A histidine in a loop of the target, flanked by an aspartate and close to a serine, marks one side of this binding site; a glutamate, a threonine and nearby arginines shape much of the rest. The target is an enoyl-CoA hydratase/isomerase family protein from a Pseudomonadales bacterium, and the binder is an antibody Fv.

Target sequence: MPSRRRTGCRVSRPSGGPPTRPPVVAALERYAINGGAALALAADLLVAGETAFLQVGEVKQGMAAPYNMAWLRLRHSESTAAQLTLTGRRFPGSELTSLGIAYEAVSDDHVVTAARELVEELAAYPDGALARLKTLLRAYHDIPAADWFDRATRHPGPRVKPRAVV

Starting binder: VH: EVQLVQSGPELKKPGASVKVSCKASGYTFTKFNVNWVRQAPGQGLEWMGWIFPRTGETTYADDFKGRFVFSLDTSVSTAYLQISSLKAEDTAVYYCERLTVDSNWGQGTLVTVSS VL: DIQVTQSPSSLSASVGDRVTITCITSTDIEERLNWYQQKPGKVPKLLISGASTLQPGVPSRFSGSGSGTDFTLTISSLQPEDVATYYCLQYYSSPKTFGQGTKVEIK

In silico complex, binder last:
């Protein structure tokens, strides 16, 4: 078998928190591409390797990215979502921090360690505080998150080619 | 602007020791490895290893286990390479480097070992 | 440890020629390979990161390709200022490994 590509994204939660909705921390060690990018974009906090990258490249195959778009639109500006989804290019950890998608970037060798330390720091806060904050982060959406995902997957839009503007 | 500024050239005799410094600026020193790279005269680049400033963790390539020791002073954002029991074949330029998508290199430190 | 075999060790070509430099790794490193240019007396300069991403300010005649174990640096039209030694570096795992280098000269 030729070598197979694997996603390098792990997801962790703080232990010992209340049962409601604890924060989710993801560790992007190597890459997260297309469908795999959704794990990184779904995290409440993302720790990325400096040379790790995220790519929403469905556009290069003439496809929409409804799940990735839904996550990006729930958490980030339309401009940020457009940069990832319309260009289809790779965004390394340093650029992800500048976009506000990654909480921090560290050397690739230390992503899991940094993510684990962050999880431990969060787990030490008073019970229920983070879950309440996460609830508030979602409270100001005009449309419930589940409904947004449902809309994005039902109506991905027509396939059209971009026109050249030059 | 990210900068790695190294100490000046060294002339040493066999059996002596040398300590090369690499002062970092323009980034959070504790988030990224400092890599060390050797280049003997007329030769290629050799990756020596890294040190991680947050924890002090090190990794050395096999040829550099022993006489080569990485260390830090995080209070001044500086990494050090110490070479003990110097040999003539240690004559080289030693670079510090932050491996990133942008790649930042120190200017290099020439260490000359001659009798 | 990941072995990196770079070829050729040297080459001589005319201005305008297409130049190809190859690095082959002993195991799958995905696309975690950089290409560096080192001119005499200068520090190495990153040309291409992640096998194929051209760095800002690097001329478009430089390109990188490959994934897995086979990687290529191409100079589509060699220029006099491209006289240098070129190195690949795998950074998939420690110890990181440089290729042996390729010295490029003009005929």
């Amino acid at each position: 078998m030729p070598s197979r590509r694997r996603t390098g994204c792990r997801v962790s939660r703080p232990s010992g928190g209340p049962p409601t909705r604890p924060p989710v921390v993801a560790a992007l060690e190597r890459y997260a591409i297309n469908g795999g990018a959704a794990l990184a974009l779904a995290a409440d906090l993302l720790v990325a390797g400096e040379t790790a990258f995220l790519q929403v490249g469905e556009v290069k195959q003439g496809m929409a990215a409804p799940y990735n778009m839904a996550w990006l639109r729930l958490r980030h500006s339309e401009s940020t979502a457009a940069q990832l989804t319309l260009t289809g290019r790779r965004f390394p950890g340093s650029e992800l921090t500048s976009l506000g998608i990654a909480y921090e970037a560290v050397s690739d060798d230390h992503v899991v360690t940094a993510a684990r330390e962050l999880v431990e720091e969060l787990a030490a806060y008073p019970d229920g505080a983070l879950a309440r904050l996460k609830t508030l982060l979602r409270a100001y959406h005009d449309i419930p998150a589940a409904d947004w995902f449902d809309r994005a997957t039902r109506h991905p839009g027509p396939r059209v080619k971009p026109r050249a503007v030059v | 602007e990210v900068q790695l500024v190294q100490s000046g050239p060294e002339l040493k005799k066999p059996g002596a020791s040398v300590k090369v410094s690499c002062k970092a600026s323009g980034y959070t020193f504790t988030k990224f490895n400092v890599n060390w790279v050797r280049q003997a005269p007329g030769q290629g680049l050799e990756w020596m290893g890294w040190i991680f400033p947050r924890t002090g963790e090190t990794t050395y390539a096999d040829d550099f286990k022993g006489r080569f020791v990485f260390s830090l002073d995080t209070s001044v954002s500086t990494a050090y390479l110490q070479i003990s029991s110097l040999k003539a074949e240690d004559t080289a330029v030693y670079y510090c480097e932050r491996l990133t998508v942008d790649s930042n290199w120190g200017q290099g430190t020439l260490v000359t070992v001659s009798s | 440890d990941i072995q990196v075999t770079q070829s050729p060790s040297s080459l001589s070509a005319s201005v305008g020629d297409r130049v190809t430099i190859t690095c082959i790794t002993s195991t799958d490193i995905e696309e975690r390979l950089n290409w560096y240019q080192q001119k005499p007396g200068k520090v190495p300069k990153l040309l291409i990161s992640g096998a194929s991403t051209l760095q800002p300010g690097v001329p478009s005649r430089f390109s990188g390709s490959g994934s897995g174990t086979d990687f290529t640096l191409t100079i589509s039209s060699l220029q006099p200022e491209d006289v240098a030694t070129y190195y690949c570096l795998q950074y998939y795992s420690s110890p990181k490994t440089f290729g042996q280098g390729t010295k490029v000269e003009i005929k």

All structures here, and all verdicts on whether binding rises, falls or holds, are computed rather than measured. Numbering runs sequentially along each chain, not by an antibody scheme. Each round is compared with the reference, the best design so far.

## Round 1: CDR-H1, L1 and L3

The binder is changed by heavy-chain K31F + light-chain R32Y + Y91Q. What follows for predicted binding is severe impairment. In the reference, light-chain Arg32 hydrogen-bonds to target Thr51 and the Arg30 backbone and forms a salt bridge with Asp108. Light-chain Tyr91 rests against target Thr51, and heavy-chain Lys31 pairs backbones with target Ser107. The variant cannot be placed reliably. Losing the arginine's polar network is a plausible cause, though no replacement is isolated.

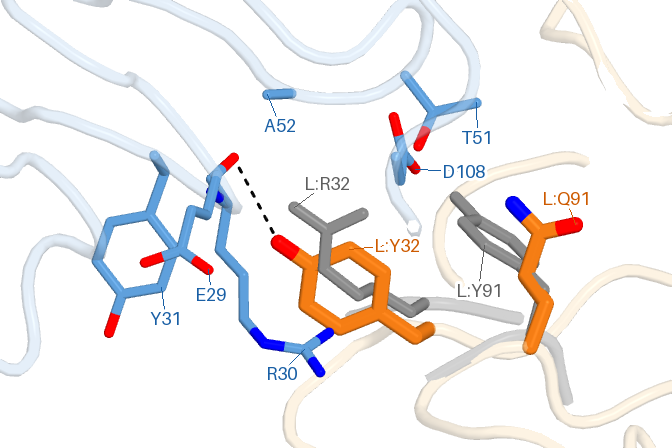
Light-chain R32Y + Y91Q near target Arg30, Thr51 and Asp108, with old side chains gray, new ones orange and target residues blue. Each close-up shows one of several predicted models, with close polar atoms joined by dashes; the discussion ignores those that don't recur across predictions.

## Round 2: CDR-L1

Swapping in light-chain E31T is predicted to leave an about equally good binder. The glutamate's salt bridge to target Arg90 becomes a hydrogen bond from threonine, suggesting that a neutral polar partner suffices here. The reference keeps the glutamate.

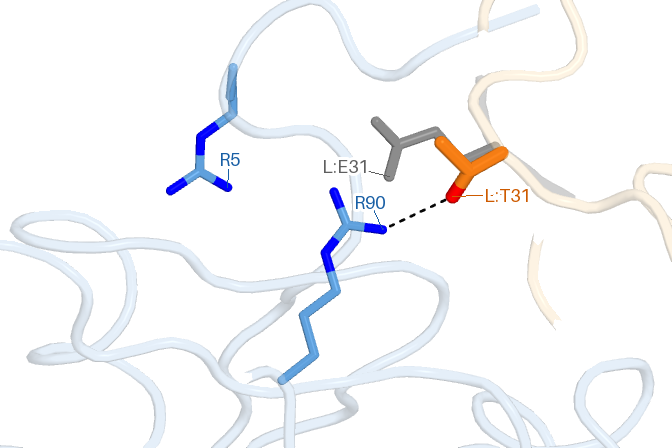
Light-chain E31T with target Arg5 and Arg90.

## Round 3: CDR-H1, H3 and L2

It seems that heavy-chain N33Y + T100R + light-chain G50L is highly unfavorable to modelled binding. Heavy-chain Asn33 ordinarily hydrogen-bonds to target Ser107, Asp109 and His110, heavy-chain Thr100 leans on target Glu50, and light-chain Gly50 grazes target Arg90. Every replacement adds bulk, so crowding may be responsible, but there is no dependable structure to check.

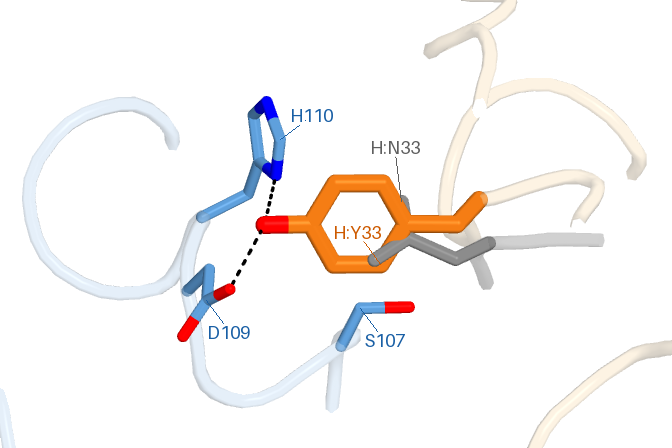
Heavy-chain N33Y with target Ser107, Asp109 and His110.

## Round 4: CDR-H1

Heavy-chain F32P greatly weakens predicted affinity for the target. The phenylalanine lies across target Glu50, Ala105 and Val106, and without it no convincing complex emerges. Proline offers much less nonpolar surface and restricts the backbone, so it may both remove packing and distort the loop.

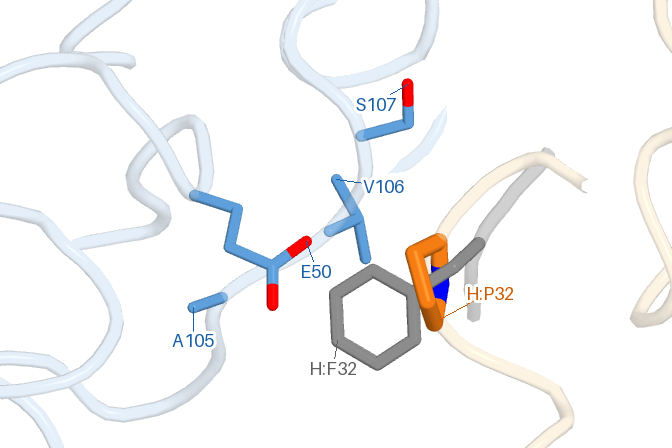
Heavy-chain F32P with target Glu50, Ala105 and Val106.

## Round 5: CDR-H1, H2 and L1

Adding heavy-chain K31I + R54V + light-chain R32K is expected to make binding far weaker. Valine cannot reproduce the salt bridge from heavy-chain Arg54 to Glu117, on a target helix. Lysine keeps the charge of light-chain Arg32 but lacks its flat guanidinium group, which can donate hydrogen bonds in several directions. Either loss could matter; the new contacts remain uncertain.

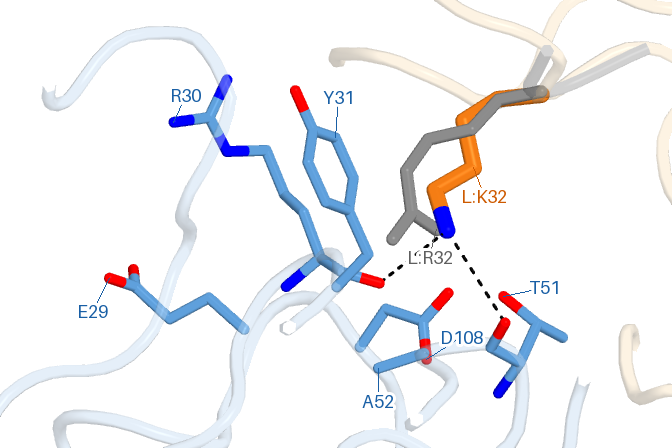
Light-chain R32K with target Arg30, Thr51 and Asp108.

## Round 6: CDR-H1

Once heavy-chain N33H is introduced, the binder is predicted to hold the target more tightly. Histidine keeps the hydrogen bonds to target Ser107 and His110, gives up the one to Asp109, and packs against all of them. Nearby, heavy-chain Lys31 gains a salt bridge to target Glu104, while target Glu50 trades its salt bridge with heavy-chain Arg98 for a bond to the heavy-chain Thr100 backbone. The benefit may come from the ring's fit or these wider shifts. This variant becomes the reference.

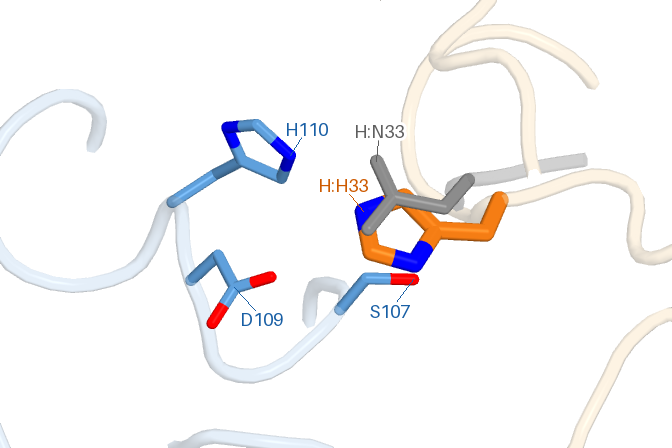
Heavy-chain N33H with target Ser107, Asp109 and His110.

## Round 7: CDR-H3 and L3

The binder receives heavy-chain V101L + light-chain Y91R, and a large impairment of computed binding follows. Both original residues touch target Thr51, and the valine also meets target Pro92. No trustworthy arrangement is found afterward. Exchanging an aromatic ring for a flexible, charged side chain could spoil that packing, but this round cannot separate the replacements.

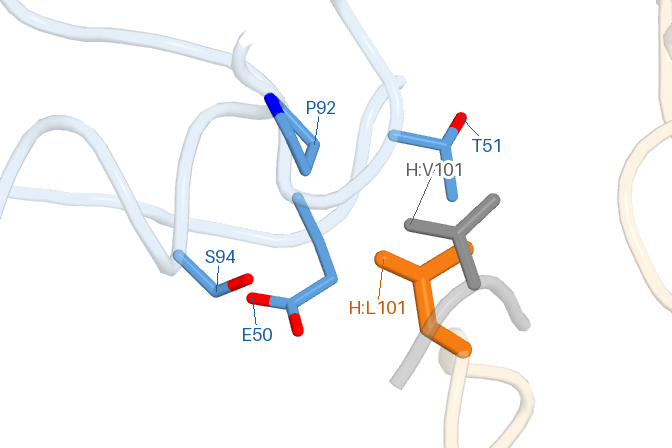
Heavy-chain V101L with target Thr51 and Pro92.

## Round 8: CDR-H2, H3 and L3

Swapping in heavy-chain F52I + T100V + light-chain Y91F leaves a far weaker predicted binder. Isoleucine removes the ring that meets target His110. Valine resembles heavy-chain Thr100 in shape but cannot make its side-chain hydrogen bond to target Glu50, and phenylalanine strips the hydroxyl from the ring beside target Thr51. With no reliable complex, the costliest loss is unknown.

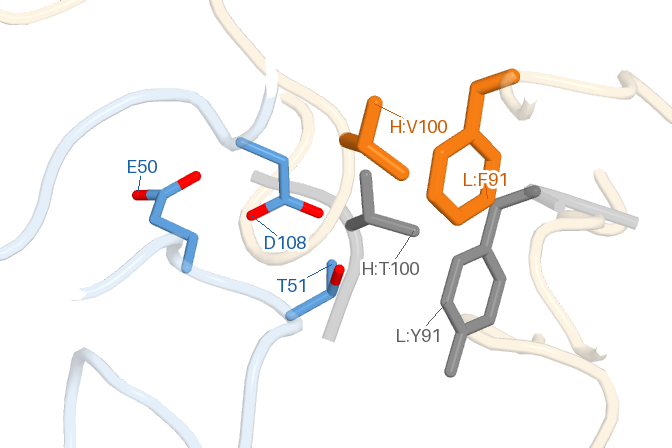
Heavy-chain T100V + light-chain Y91F with target Glu50, Thr51 and Asp108.

## Round 9: CDR-H3, L1 and L3

Placed in the reference, heavy-chain L99Y + light-chain E30R + Y91W seems strongly unfavorable to predicted binding. Light-chain Glu30 forms a salt bridge with target Arg30, so reversing its charge probably brings repulsion. The other replacements put larger side chains against target Glu50 and Thr51 and may crowd them. The variant's placement is too doubtful to confirm either idea.

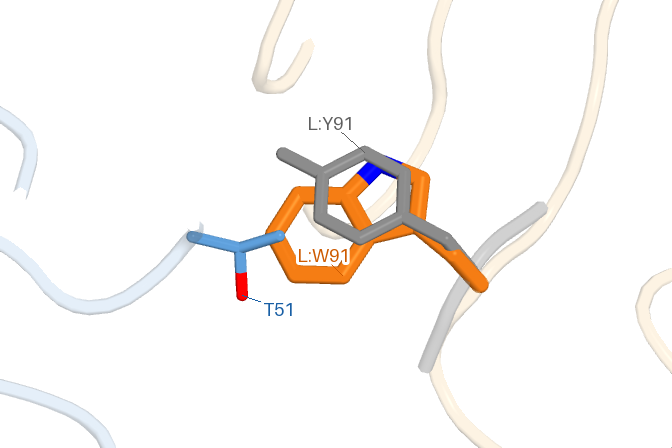
Light-chain Y91W beside target Thr51, with the variant laid onto the earlier design's pose.

## Round 10: CDR-H1 and H2

Heavy-chain K31N + H33N + F52Y improves predicted affinity. Heavy-chain Asn31 exchanges lysine's salt bridge with target Glu104 for a hydrogen bond to the target Ala105 backbone, and heavy-chain Arg54 takes over the pairing with Glu104. The restored heavy-chain Asn33 again bonds to target Asp109, while heavy-chain Tyr52 keeps a ring against target His110. Gaining a backbone bond while keeping the glutamate paired may help, though credit belongs to the set. All three replacements enter the reference.

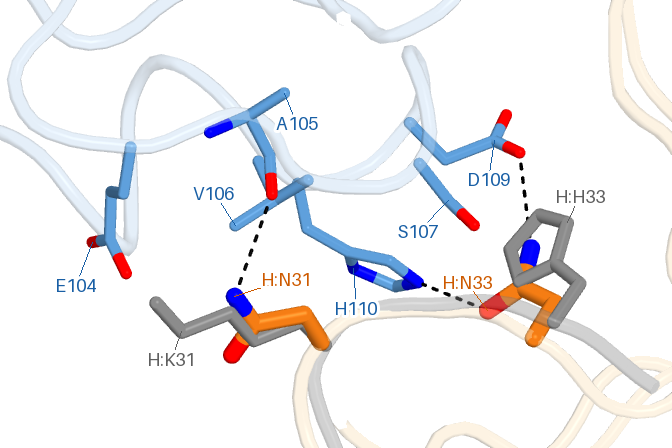
Heavy-chain K31N + H33N with target Glu104, Ala105, Ser107, Asp109 and His110.

## Round 11: CDR-H1

Adding heavy-chain N33L is expected to make binding much weaker. Leucine is close to asparagine in size but cannot supply its side-chain hydrogen bonds to target Asp109 and His110, and the variant finds no well-defined position. Since histidine also serves here, polarity appears to matter more than exact shape.

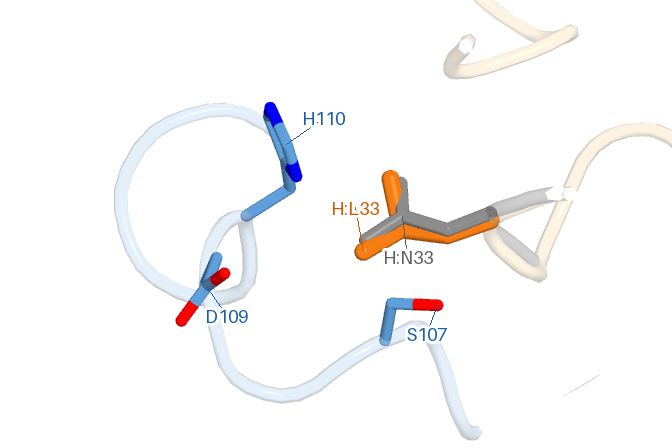
Heavy-chain N33L with target Ser107, Asp109 and His110.

## Round 12: CDR-H1, H3 and L1

With heavy-chain N33Q + L99H + light-chain R32Y in place, the binder is modelled to bind far more loosely. Glutamine preserves asparagine's hydrogen bonds, and histidine, like leucine, only brushes target Glu50. Light-chain Tyr32 still lies against target Arg30 but loses arginine's hydrogen bonds and its salt bridge to target Asp108. That makes it the leading suspect, although heavy-chain Trp50 also loses its packing against target Asp109.

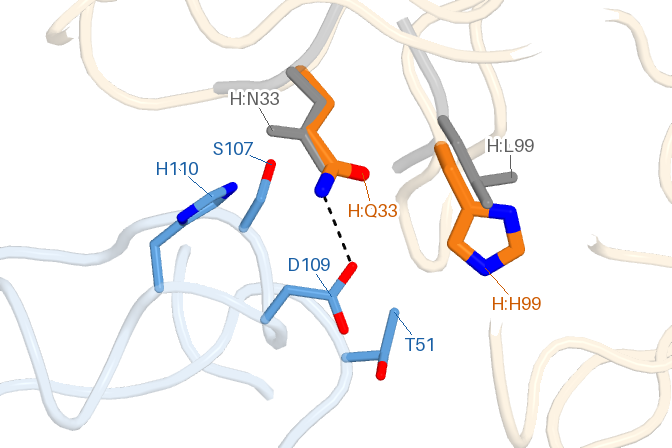
Heavy-chain N33Q + L99H with target Thr51, Ser107, Asp109 and His110.

## Round 13: CDR-H2 and L3

The binder is changed by heavy-chain Y52L + light-chain S94H, and predicted binding suffers badly. Leucine removes the flat aromatic surface against target His110, while histidine adds bulk where serine scarcely reaches target Asp109. The new contacts cannot be established. As in round 8, losing the ring accompanies a large drop, but neither round tests it alone.

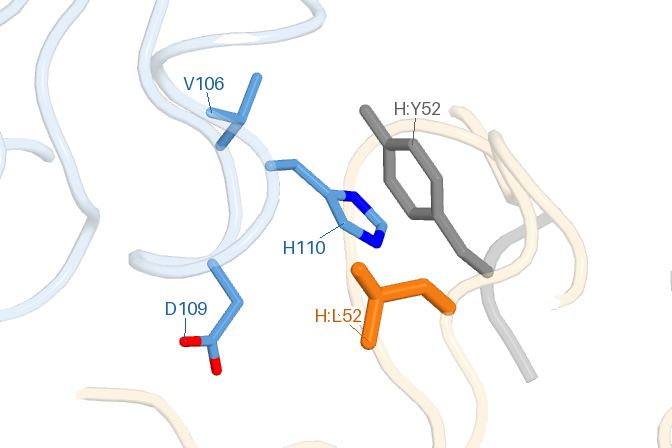
Heavy-chain Y52L with target Val106, Asp109 and His110.

## Round 14: CDR-H1 and H3

Swapping in heavy-chain N31D + T100S gives a weaker predicted binder. Aspartate loses the hydrogen bond to the target Ala105 backbone and brings a negative charge close to target Glu104. Serine keeps threonine's contact with target Glu50, so aspartate looks the likelier cause. Light-chain Arg32 also loses its bond to the target Arg30 backbone.

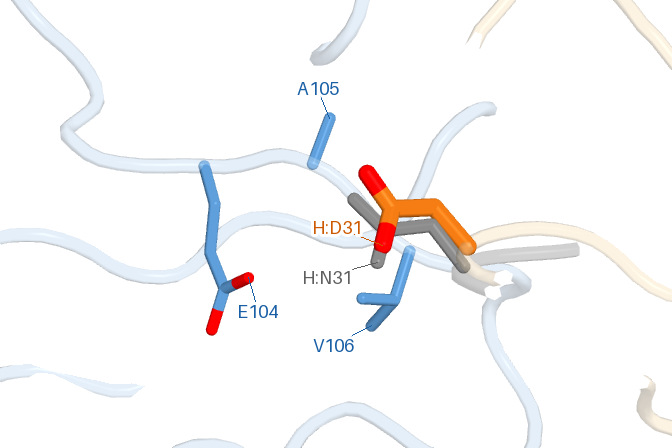
Heavy-chain N31D with target Glu104, Ala105 and Val106.

## Round 15: CDR-H3

It seems that heavy-chain L99G + V101L is favorable to computed binding. Heavy-chain Leu101 reaches target Thr51 and Pro92, whereas the reference's valine meets only Thr51. Glycine makes little contact but may let the loop settle: the neighboring heavy-chain Thr100 backbone now bonds to target Glu50. Light-chain Arg32 gains a bond to the target Thr51 backbone and loses its salt bridge to Asp108. Both replacements are kept, and the leucine's fit here hints that light-chain Y91R was the trouble in round 7.

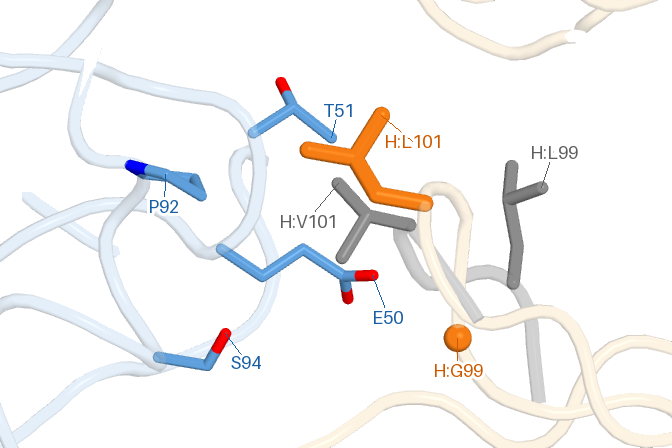
Heavy-chain L99G + V101L with target Glu50, Thr51 and Pro92.

## What the target wants

The best design carries heavy-chain K31N + F52Y + L99G + V101L and is predicted to bind far better than the start, with a confidently modelled interface.

Final binder: VH: EVQLVQSGPELKKPGASVKVSCKASGYTFTNFNVNWVRQAPGQGLEWMGWIYPRTGETTYADDFKGRFVFSLDTSVSTAYLQISSLKAEDTAVYYCERGTLDSNWGQGTLVTVSS VL: DIQVTQSPSSLSASVGDRVTITCITSTDIEERLNWYQQKPGKVPKLLISGASTLQPGVPSRFSGSGSGTDFTLTISSLQPEDVATYYCLQYYSSPKTFGQGTKVEIK

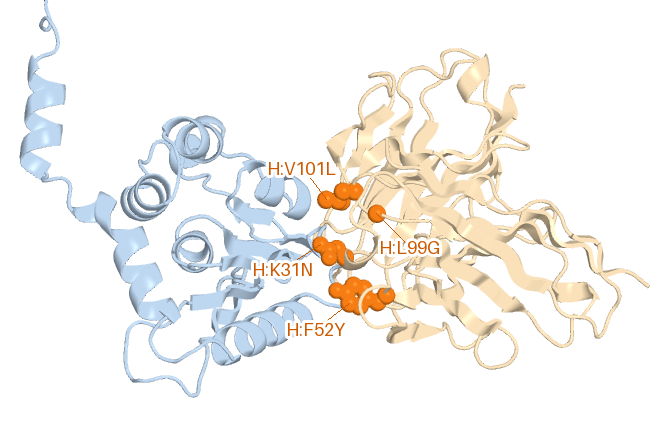
The final complex, with the target pale blue, the binder pale orange and side chains that differ from the start as orange spheres.

Along the target stretch from Glu104 to His110, the predictions favor a neutral amide at heavy-chain position 31, phenylalanine at 32, and a compact hydrogen-bonding residue, asparagine or histidine, at 33. They also favor aromatic rings at heavy-chain positions 50 and 52 against target His110, with heavy-chain Arg54 bridging target Glu104 and Glu117.

Around target Glu50, Thr51 and Pro92, the preferred heavy-chain combination is flexible Gly99, polar Thr100 and nonpolar Leu101. Light-chain Arg32 and Tyr91 appear worth keeping against target Thr51, although neither is replaced alone. Light-chain position 31 accepts either glutamate or threonine.

The predictions most clearly disfavor proline at heavy-chain position 32 and leucine at 33. More tentatively, they argue against placing an acid beside target Glu104, removing the ring that meets target His110, or giving up the hydrogen bonds of light-chain Arg32.